Scientist: The target is ribonuclease VapC from a Chloroflexota bacterium.

Target sequence: MPVFLDTNIILRHLLRDDEEKAYRCKDFLSQLEQAKIKARTSDIVIHEVVFVLERTYRQPKAEIRDLLLPIILFPGLILPGKRQYARAFDLYVGKNISFADASNAALMERLNITEVVSYDLHFDRIEGLKRIEP

Starting minibinder: MNFFEGIDPSKVETEEQAREAFEKLFKRLYEEGVSPKKAKNIGSELGSKIRQSTLEKALEKGIPLTDVYDFPEIVRKAYNKYLEKFIKKAENN

The predicted pose of the binder on its target:
């Protein structure tokens, strides 16, 4: 029976703010990397990790991508559609937009949706998308 | 033009080498009159190249990626230090 991987396991490993817990979280994540165990997670967990690293800890978007994307892709981490995050992070870093907007833009690209109804001018930064106001 | 000339991310393996790489980059960016916004982005790109090189080396050696995540913190600290110096110098000009 798979376990669920919560936000704080990833954060303890990445932030290393509690040495003993950081070591234990590293060991658990290493087992997911080596596919020795499996754990399920959710998009909500991924978005919360990004939010905490960016807003609470003020880490650069590029660093967040470089550290989190490999963890998302660990063979033992079960998250449907997780390979889409490579594109979401490219947009997040390259267009300097929110992770939510980047994730939605990556979804629109996968679905061949080229028009977005939105008041958010940040979508104008994304090549291939046309922003429409209602 | 080539702001990374003479800076090889794959050879950055120590804290001192990270500081030297970012110092050289931001000094060059200042001399070329690069805006703070553009300099921030270019510095972030160097940080990414260094982090990616560290991860690639770990994969080649069969070392778990989770074992090398302390080095990215060193890269971040070096980047932030020299970016802050760049911005401060640009504001006082």
């Amino acid at each position: 029976m798979p376990v669920f991987l919560d936000t704080n396991i990833i954060l303890r490993h990445l932030l290393r703010d509690d040495e003993e817990k950081a070591y234990r979280c590293k060991d658990f994540l290493s087992q997911l990397e080596q596919a020795k165990i499996k754990a399920r997670t959710s998009d909500i967990v991924i978005h919360e990790v990004v939010f905490v690293l960016e807003r609470t800890y003020r880490q650069p978007k590029a660093e967040i991508r470089d550290l989190l994307l490999p963890i998302i892709l660990f063979p033992g981490l079960i998250l449907p559609g997780k390979r889409q995050y490579a594109r979401a992070f490219d947009l997040y870093v390259g267009k300097n937009i929110s992770f939510a907007d980047a994730s939605n833009a990556a979804l629109m690209e996968r679905l061949n949706i080229t028009e977005v109804v939105s008041y958010d001018l940040h979508f104008d930064r994304i090549e291939g998308l046309k922003r429409i106001e209602p | 033009m080539n702001f990374f000339e003479g800076i090889d991310p794959s050879k950055v393996e120590t804290e001192e080498q990270a500081r030297e790489a970012f110092e050289k980059l931001f000094k060059r960016l200042y001399e070329e009159g690069v805006s703070p916004k553009k300099a921030k982005n270019i510095g972030s790109e160097l940080g990414s190249k260094i982090r990616q090189s560290t991860l690639e080396k770990a994969l080649e050696k069969g070392i778990p990626l989770t074992d090398v995540y302390d080095f990215p913190e060193i890269v971040r600290k070096a980047y932030n230090k020299y970016l802050e110096k760049f911005i401060k110098k640009a504001e006082n000009n």

All structures and effects here come from computation, not experiment.

Scientist: What does R76D do, reversing a charge in the binder's third helix?

Colleague: The starting design has no reliable docking position, so R76 has no known partner. Predicted affinity falls. The variant has no reliable position either, leaving no contacts to explain why. We keep the start.

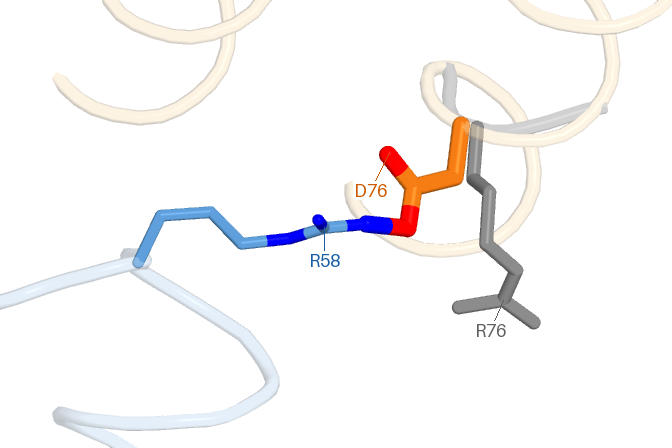
R76D near target R58, with the old binder overlaid on the new pose; in close-ups, old side chains are gray, new ones orange and target residues blue. Only one of the repeated predictions is pictured each time, with dashes for its possible hydrogen bonds; only those that persist from model to model count as bonds in the text.

Scientist: What about R51Y with L55I, in helix 2?

Colleague: Neither original residue has an assignable contact. The pair is predicted to be deleterious and is dropped. Docking remains uncertain, so the cause is unclear.

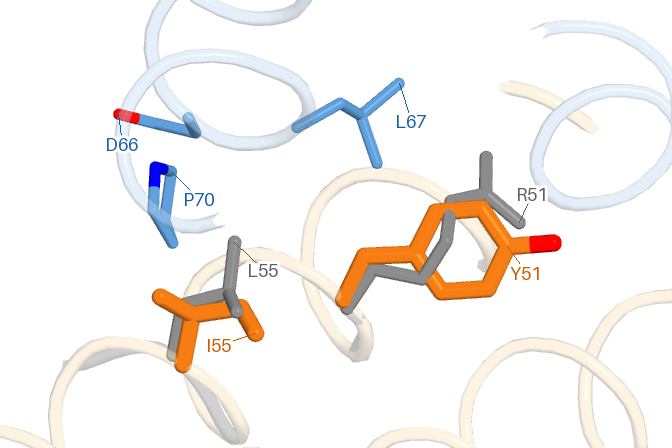
R51Y and L55I near target D66, L67 and P70, with the old binder overlaid on the new pose.

Scientist: And K40Y in helix 2, with P64L in the loop before helix 3?

Colleague: Again, the old residues have no known partners. The modelled interface improves, and this becomes the working design. A credible pose appears, with L64 lying against target E33 and Q34, and Y40 grazing target P60. Leucine may cover those polar side chains' carbon stems better than proline, though either edit could be responsible.

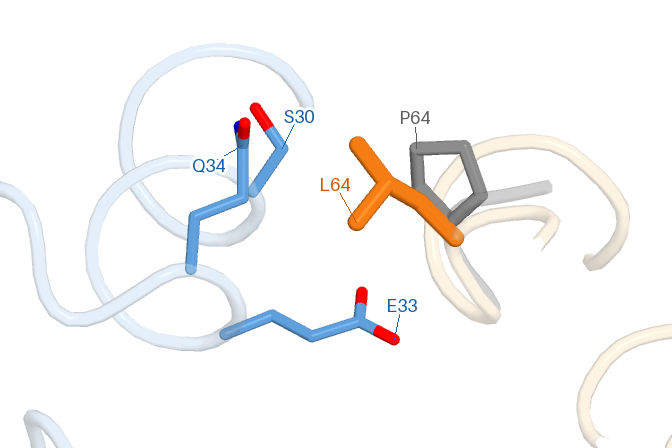
P64L with target S30, E33 and Q34.

Scientist: Next is Q52K, in helix 2. What does the glutamine touch?

Colleague: It hydrogen-bonds to target D66. The edit is predicted to be neutral and isn't kept. K52 loses that bond and sits near the like-charged target R65, while binder R51 gains contact with target D66, perhaps compensating.

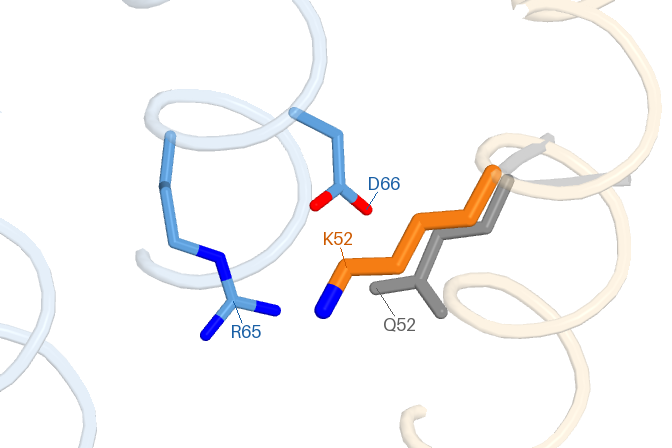
Q52K with target R65 and D66.

Scientist: How about R19L in helix 1 and E84D in helix 3?

Colleague: Neither residue touches the target consistently. Predicted affinity rises, and both edits join the working design. The new residues make no lasting contact either. Binder R51 now rests against target D66, but any link to these edits would be indirect and is unexplained.

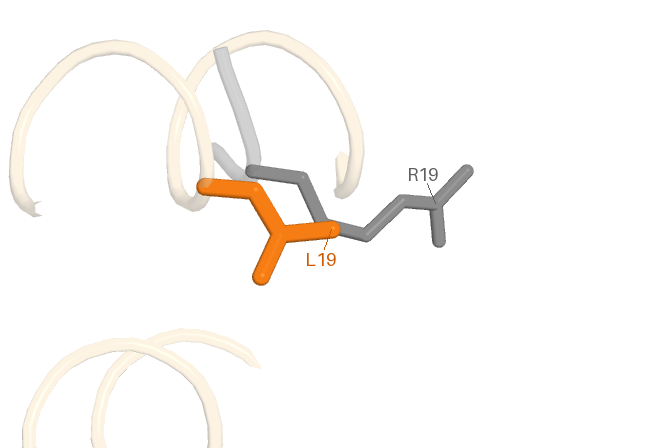
R19L, with no target residue close enough to draw.

Scientist: Suppose we combine L64A with E73R in helix 3?

Colleague: L64 covers target E33 and Q34, and E73 forms a salt bridge with target R16. The variant is expected to be a weaker binder, so we discard it. A64 only brushes target S30 and E33, and R73 puts positive charge against R16, although binder D70 gains a bridge to that arginine. Lost packing and repulsion could both contribute.

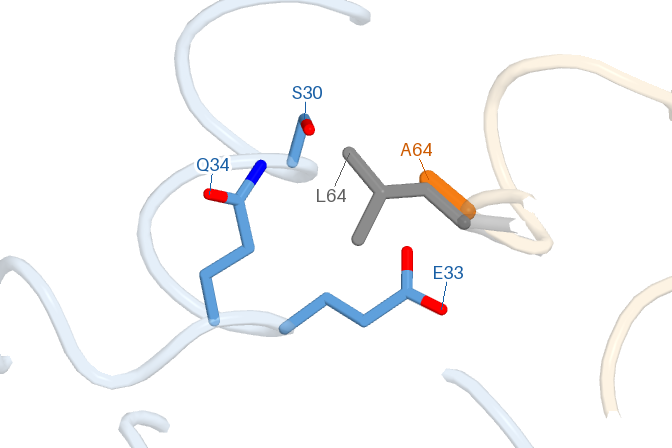
L64A with target S30, E33 and Q34.

Scientist: What happens with R51H and T66D?

Colleague: R51, in helix 2, lies against target E63 and salt-bridges target D66. T66, in helix 3, nestles among target H13, L29, S30 and F74, and hydrogen-bonds to target E33 through backbone and side chain. Predicted affinity falls sharply, and the pair is rejected. No dependable pose remains. Histidine probably cannot maintain the bridge, and aspartate brings negative charge beside E33.

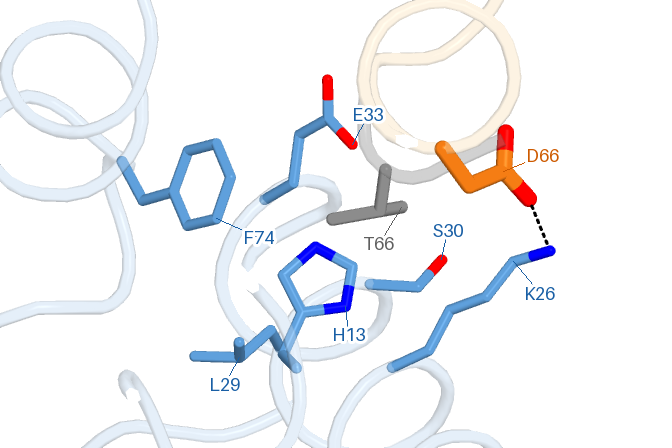
T66D with target H13, K26, L29, S30, E33 and F74.

Scientist: And L64I together with D67F?

Colleague: L64 rests on target E33 and Q34, while D67, in helix 3, pairs with target K26. The modelled interface deteriorates badly, so neither edit stays. Docking becomes uncertain. Phenylalanine cannot form the salt bridge, and isoleucine's earlier branching may suit the loop poorly, but the effects can't be separated.

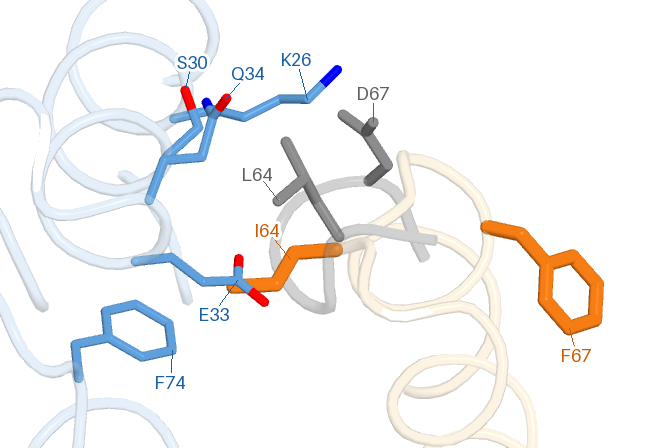
L64I and D67F overlaid on the earlier pose, with target K26, S30, E33, Q34 and F74.

Scientist: What does P72F do within helix 3?

Colleague: The proline sits against target L67. This edit is expected to enhance affinity greatly and enters the working design. F72 touches the same leucine. Binder S44, L55 and L65 gain contacts with target P60, P70 and F74 respectively, while binder T66 leaves target H13 and binder R76 loses its bridge to target E63. The ring probably covers the leucine better, and removing proline may regularize the helix.

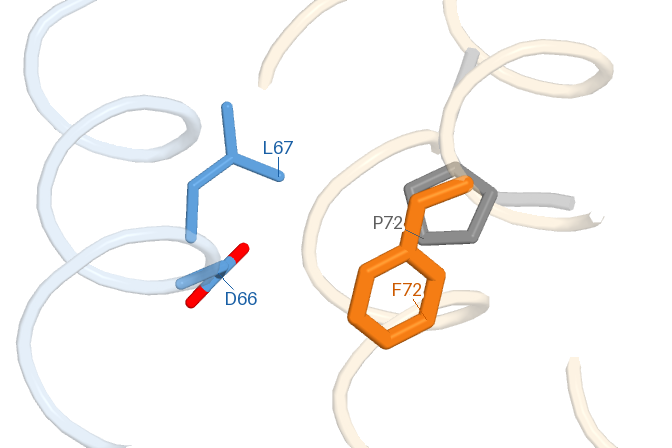
P72F with target D66 and L67.

Scientist: What if T66D comes with S48H, in helix 2?

Colleague: S48 hydrogen-bonds to target R65 and D66, and T66 contacts target L29, S30, E33 and F74. The pair is predicted to be strongly deleterious and is set aside. H48 keeps both bonds. The new aspartate bonds to S30 but loses L29, F74 and the bonds to E33, whose charge it shares. Binder D67, Y69 and E73 also lose contacts. That points toward T66D, without isolating it.

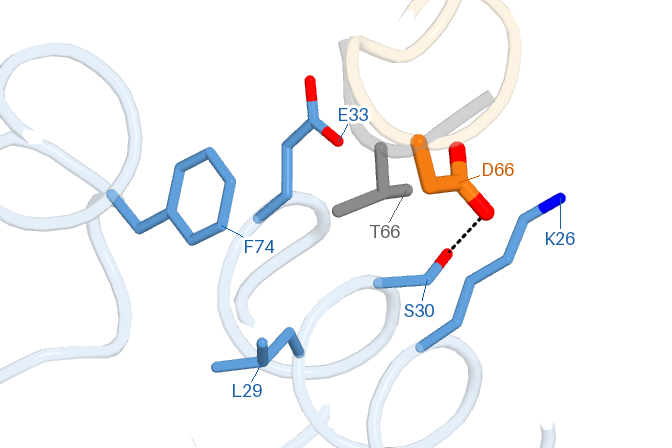
T66D with target K26, L29, S30, E33 and F74.

Scientist: How do S44Q and S48R fare in helix 2?

Colleague: S44 touches target P60, and S48 bonds to target R65 and D66. We expect a much weaker binder, so the serines stay. Q44 still reaches P60, but R48 loses its bonds and faces the positive R65. Binder Y40, Q52 and L55 lose contacts too, suggesting that bulk and repulsion displace the helix.

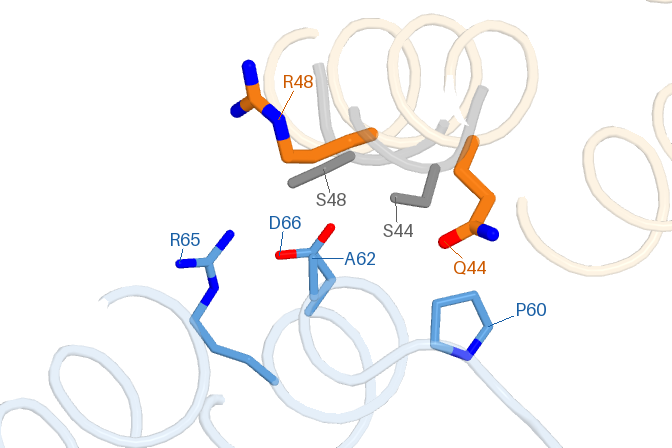
S48R and S44Q with target P60, A62, R65 and D66.

Scientist: And S44Y alone, replacing the serine against target P60?

Colleague: Predicted affinity falls steeply, and we keep serine. The variant has no trustworthy pose, plausibly because the helix passes too close to the target for a large ring.

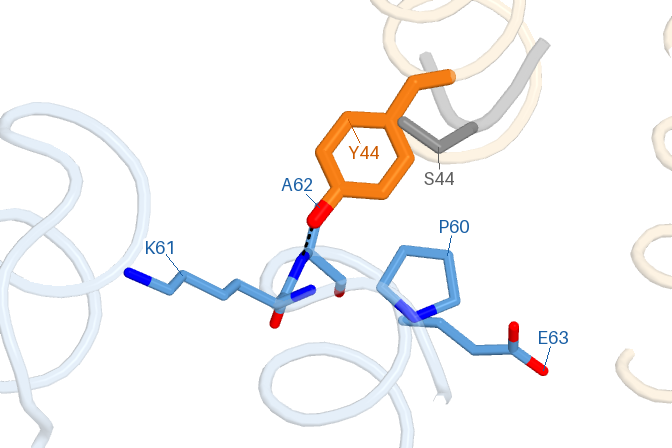
S44Y with target P60, K61, A62 and E63.

Scientist: What about L65M, at the start of helix 3?

Colleague: L65 lies against target E33 and F74, its backbone hydrogen-bonding to E33. The edit is expected to reduce affinity and isn't adopted. Methionine keeps all those contacts, so they don't explain the difference. Its greater flexibility might.

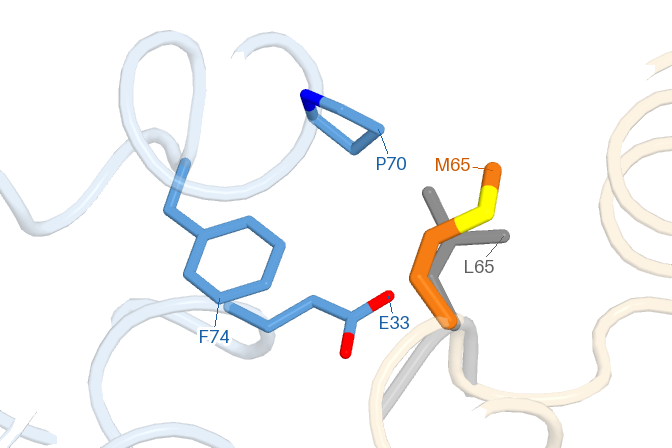
L65M with target E33, P70 and F74.

Scientist: D67W replaces the aspartate bridging to target K26. What follows?

Colleague: The modelled interface deteriorates, so aspartate stays. Tryptophan leans on K26, and binder L65 loses target F74. Packing against the lysine apparently cannot replace pairing with its charge.

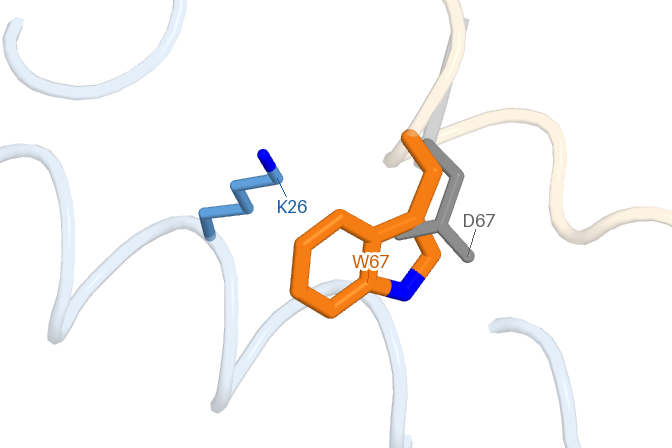
D67W with target K26.

Scientist: And F72I, where the ring rests on target L67?

Colleague: That is predicted to be highly deleterious, so F72 remains. Isoleucine scarcely reaches L67, and binder L55 loses target P70, although binder R76 regains its bridge to target E63. Since isoleucine is also hydrophobic and avoids proline's backbone constraint, the ring's size and shape probably matter.

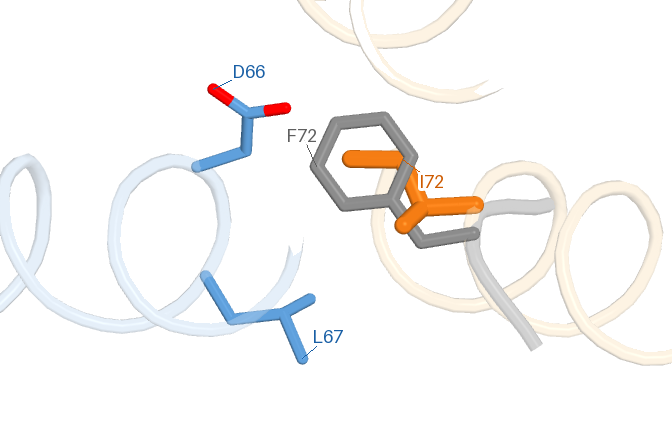
F72I with target D66 and L67.

Scientist: What comes of Y40L with D70F?

Colleague: Y40 touches target P60, and D70, in helix 3, bridges both target R16 and K26. Predicted affinity drops substantially, and both edits are discarded. L40 makes no lasting contact, and F70 only skims R16. Losing two salt bridges is a likely cause, though the lost tyrosine contact may contribute.

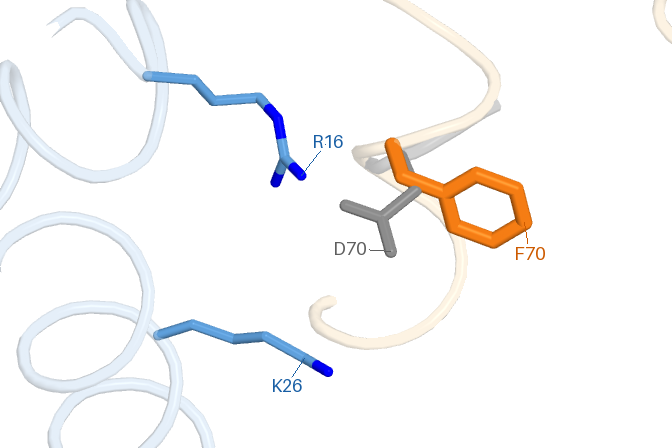
D70F with target R16 and K26.

Scientist: How about Y69F and E73A, both in helix 3?

Colleague: Y69 sits among target H13, L14, L67 and I71, hydrogen-bonding to the L67 backbone. E73 lies along target R16 and pairs with its charge. The edits are expected to reduce affinity greatly and aren't kept. F69 retains the other three neighbors but loses L67, having no hydroxyl for the bond. A73 hardly touches R16. Either lost polar interaction could matter.

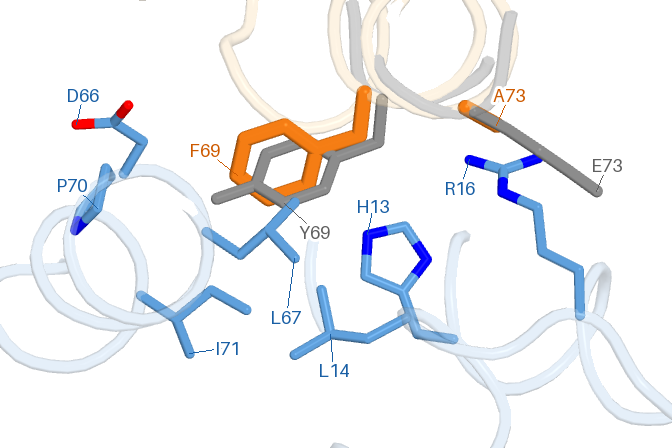
Y69F and E73A with target H13, L14, R16, D66, L67, P70 and I71.

Scientist: And S48K with Q52Y?

Colleague: Both original residues hydrogen-bond to target D66, and S48 also to target R65. The variant is expected to be a far weaker binder and is dropped. No convincing pose survives. Lysine may repel R65, and both larger side chains could crowd the site.

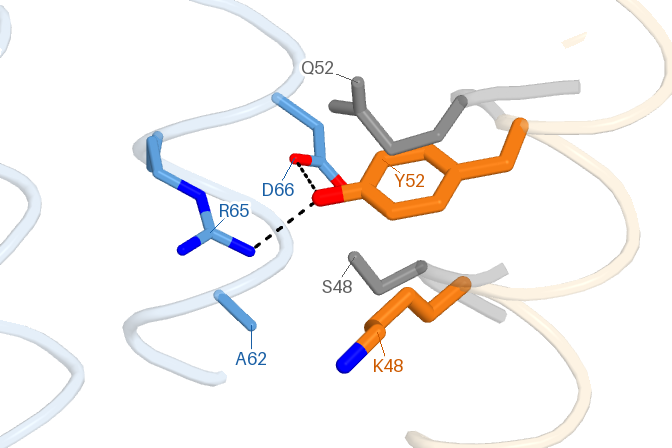
S48K and Q52Y with target A62, R65 and D66.

Scientist: Which design comes out best?

Colleague: The one carrying R19L, K40Y, P64L, P72F and E84D. It docks confidently and is predicted to bind far more strongly than the start.

Its sequence is: MNFFEGIDPSKVETEEQALEAFEKLFKRLYEEGVSPKKAYNIGSELGSKIRQSTLEKALEKGILLTDVYDFFEIVRKAYNKYLDKFIKKAENN

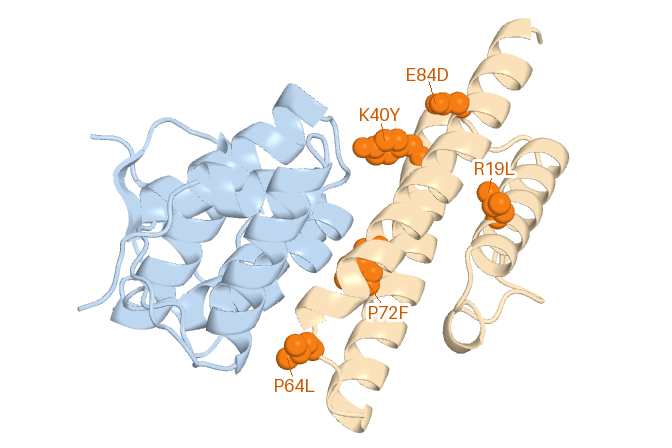
The final complex, with the target pale blue, the binder pale orange and side chains changed from the start as orange spheres.

Scientist: What does this target want from a binder?

Colleague: The predictions favor a helix 3 combining hydrophobic packing with complementary charge. That means phenylalanine at 72 against target L67, tyrosine at 69 bonding to that leucine's backbone, and acids at 67, 70 and 73 facing target K26 and R16. Where the helix begins, they favor leucines at 64 and 65 and threonine at 66, around target E33 and F74.

In helix 2, they favor Y40 and a small residue at 44 beside target P60, with S48 and R51 engaging target D66, and L55 on target P70. Position 52 tolerates lysine. Several of these preferences rest on paired edits and are less certain.

They argue against bulk at 44, a smaller hydrophobe at 72, and aromatics replacing the acids. They also suggest avoiding positive charge at 48 or 73, near target arginines, and negative charge at 66, beside target E33.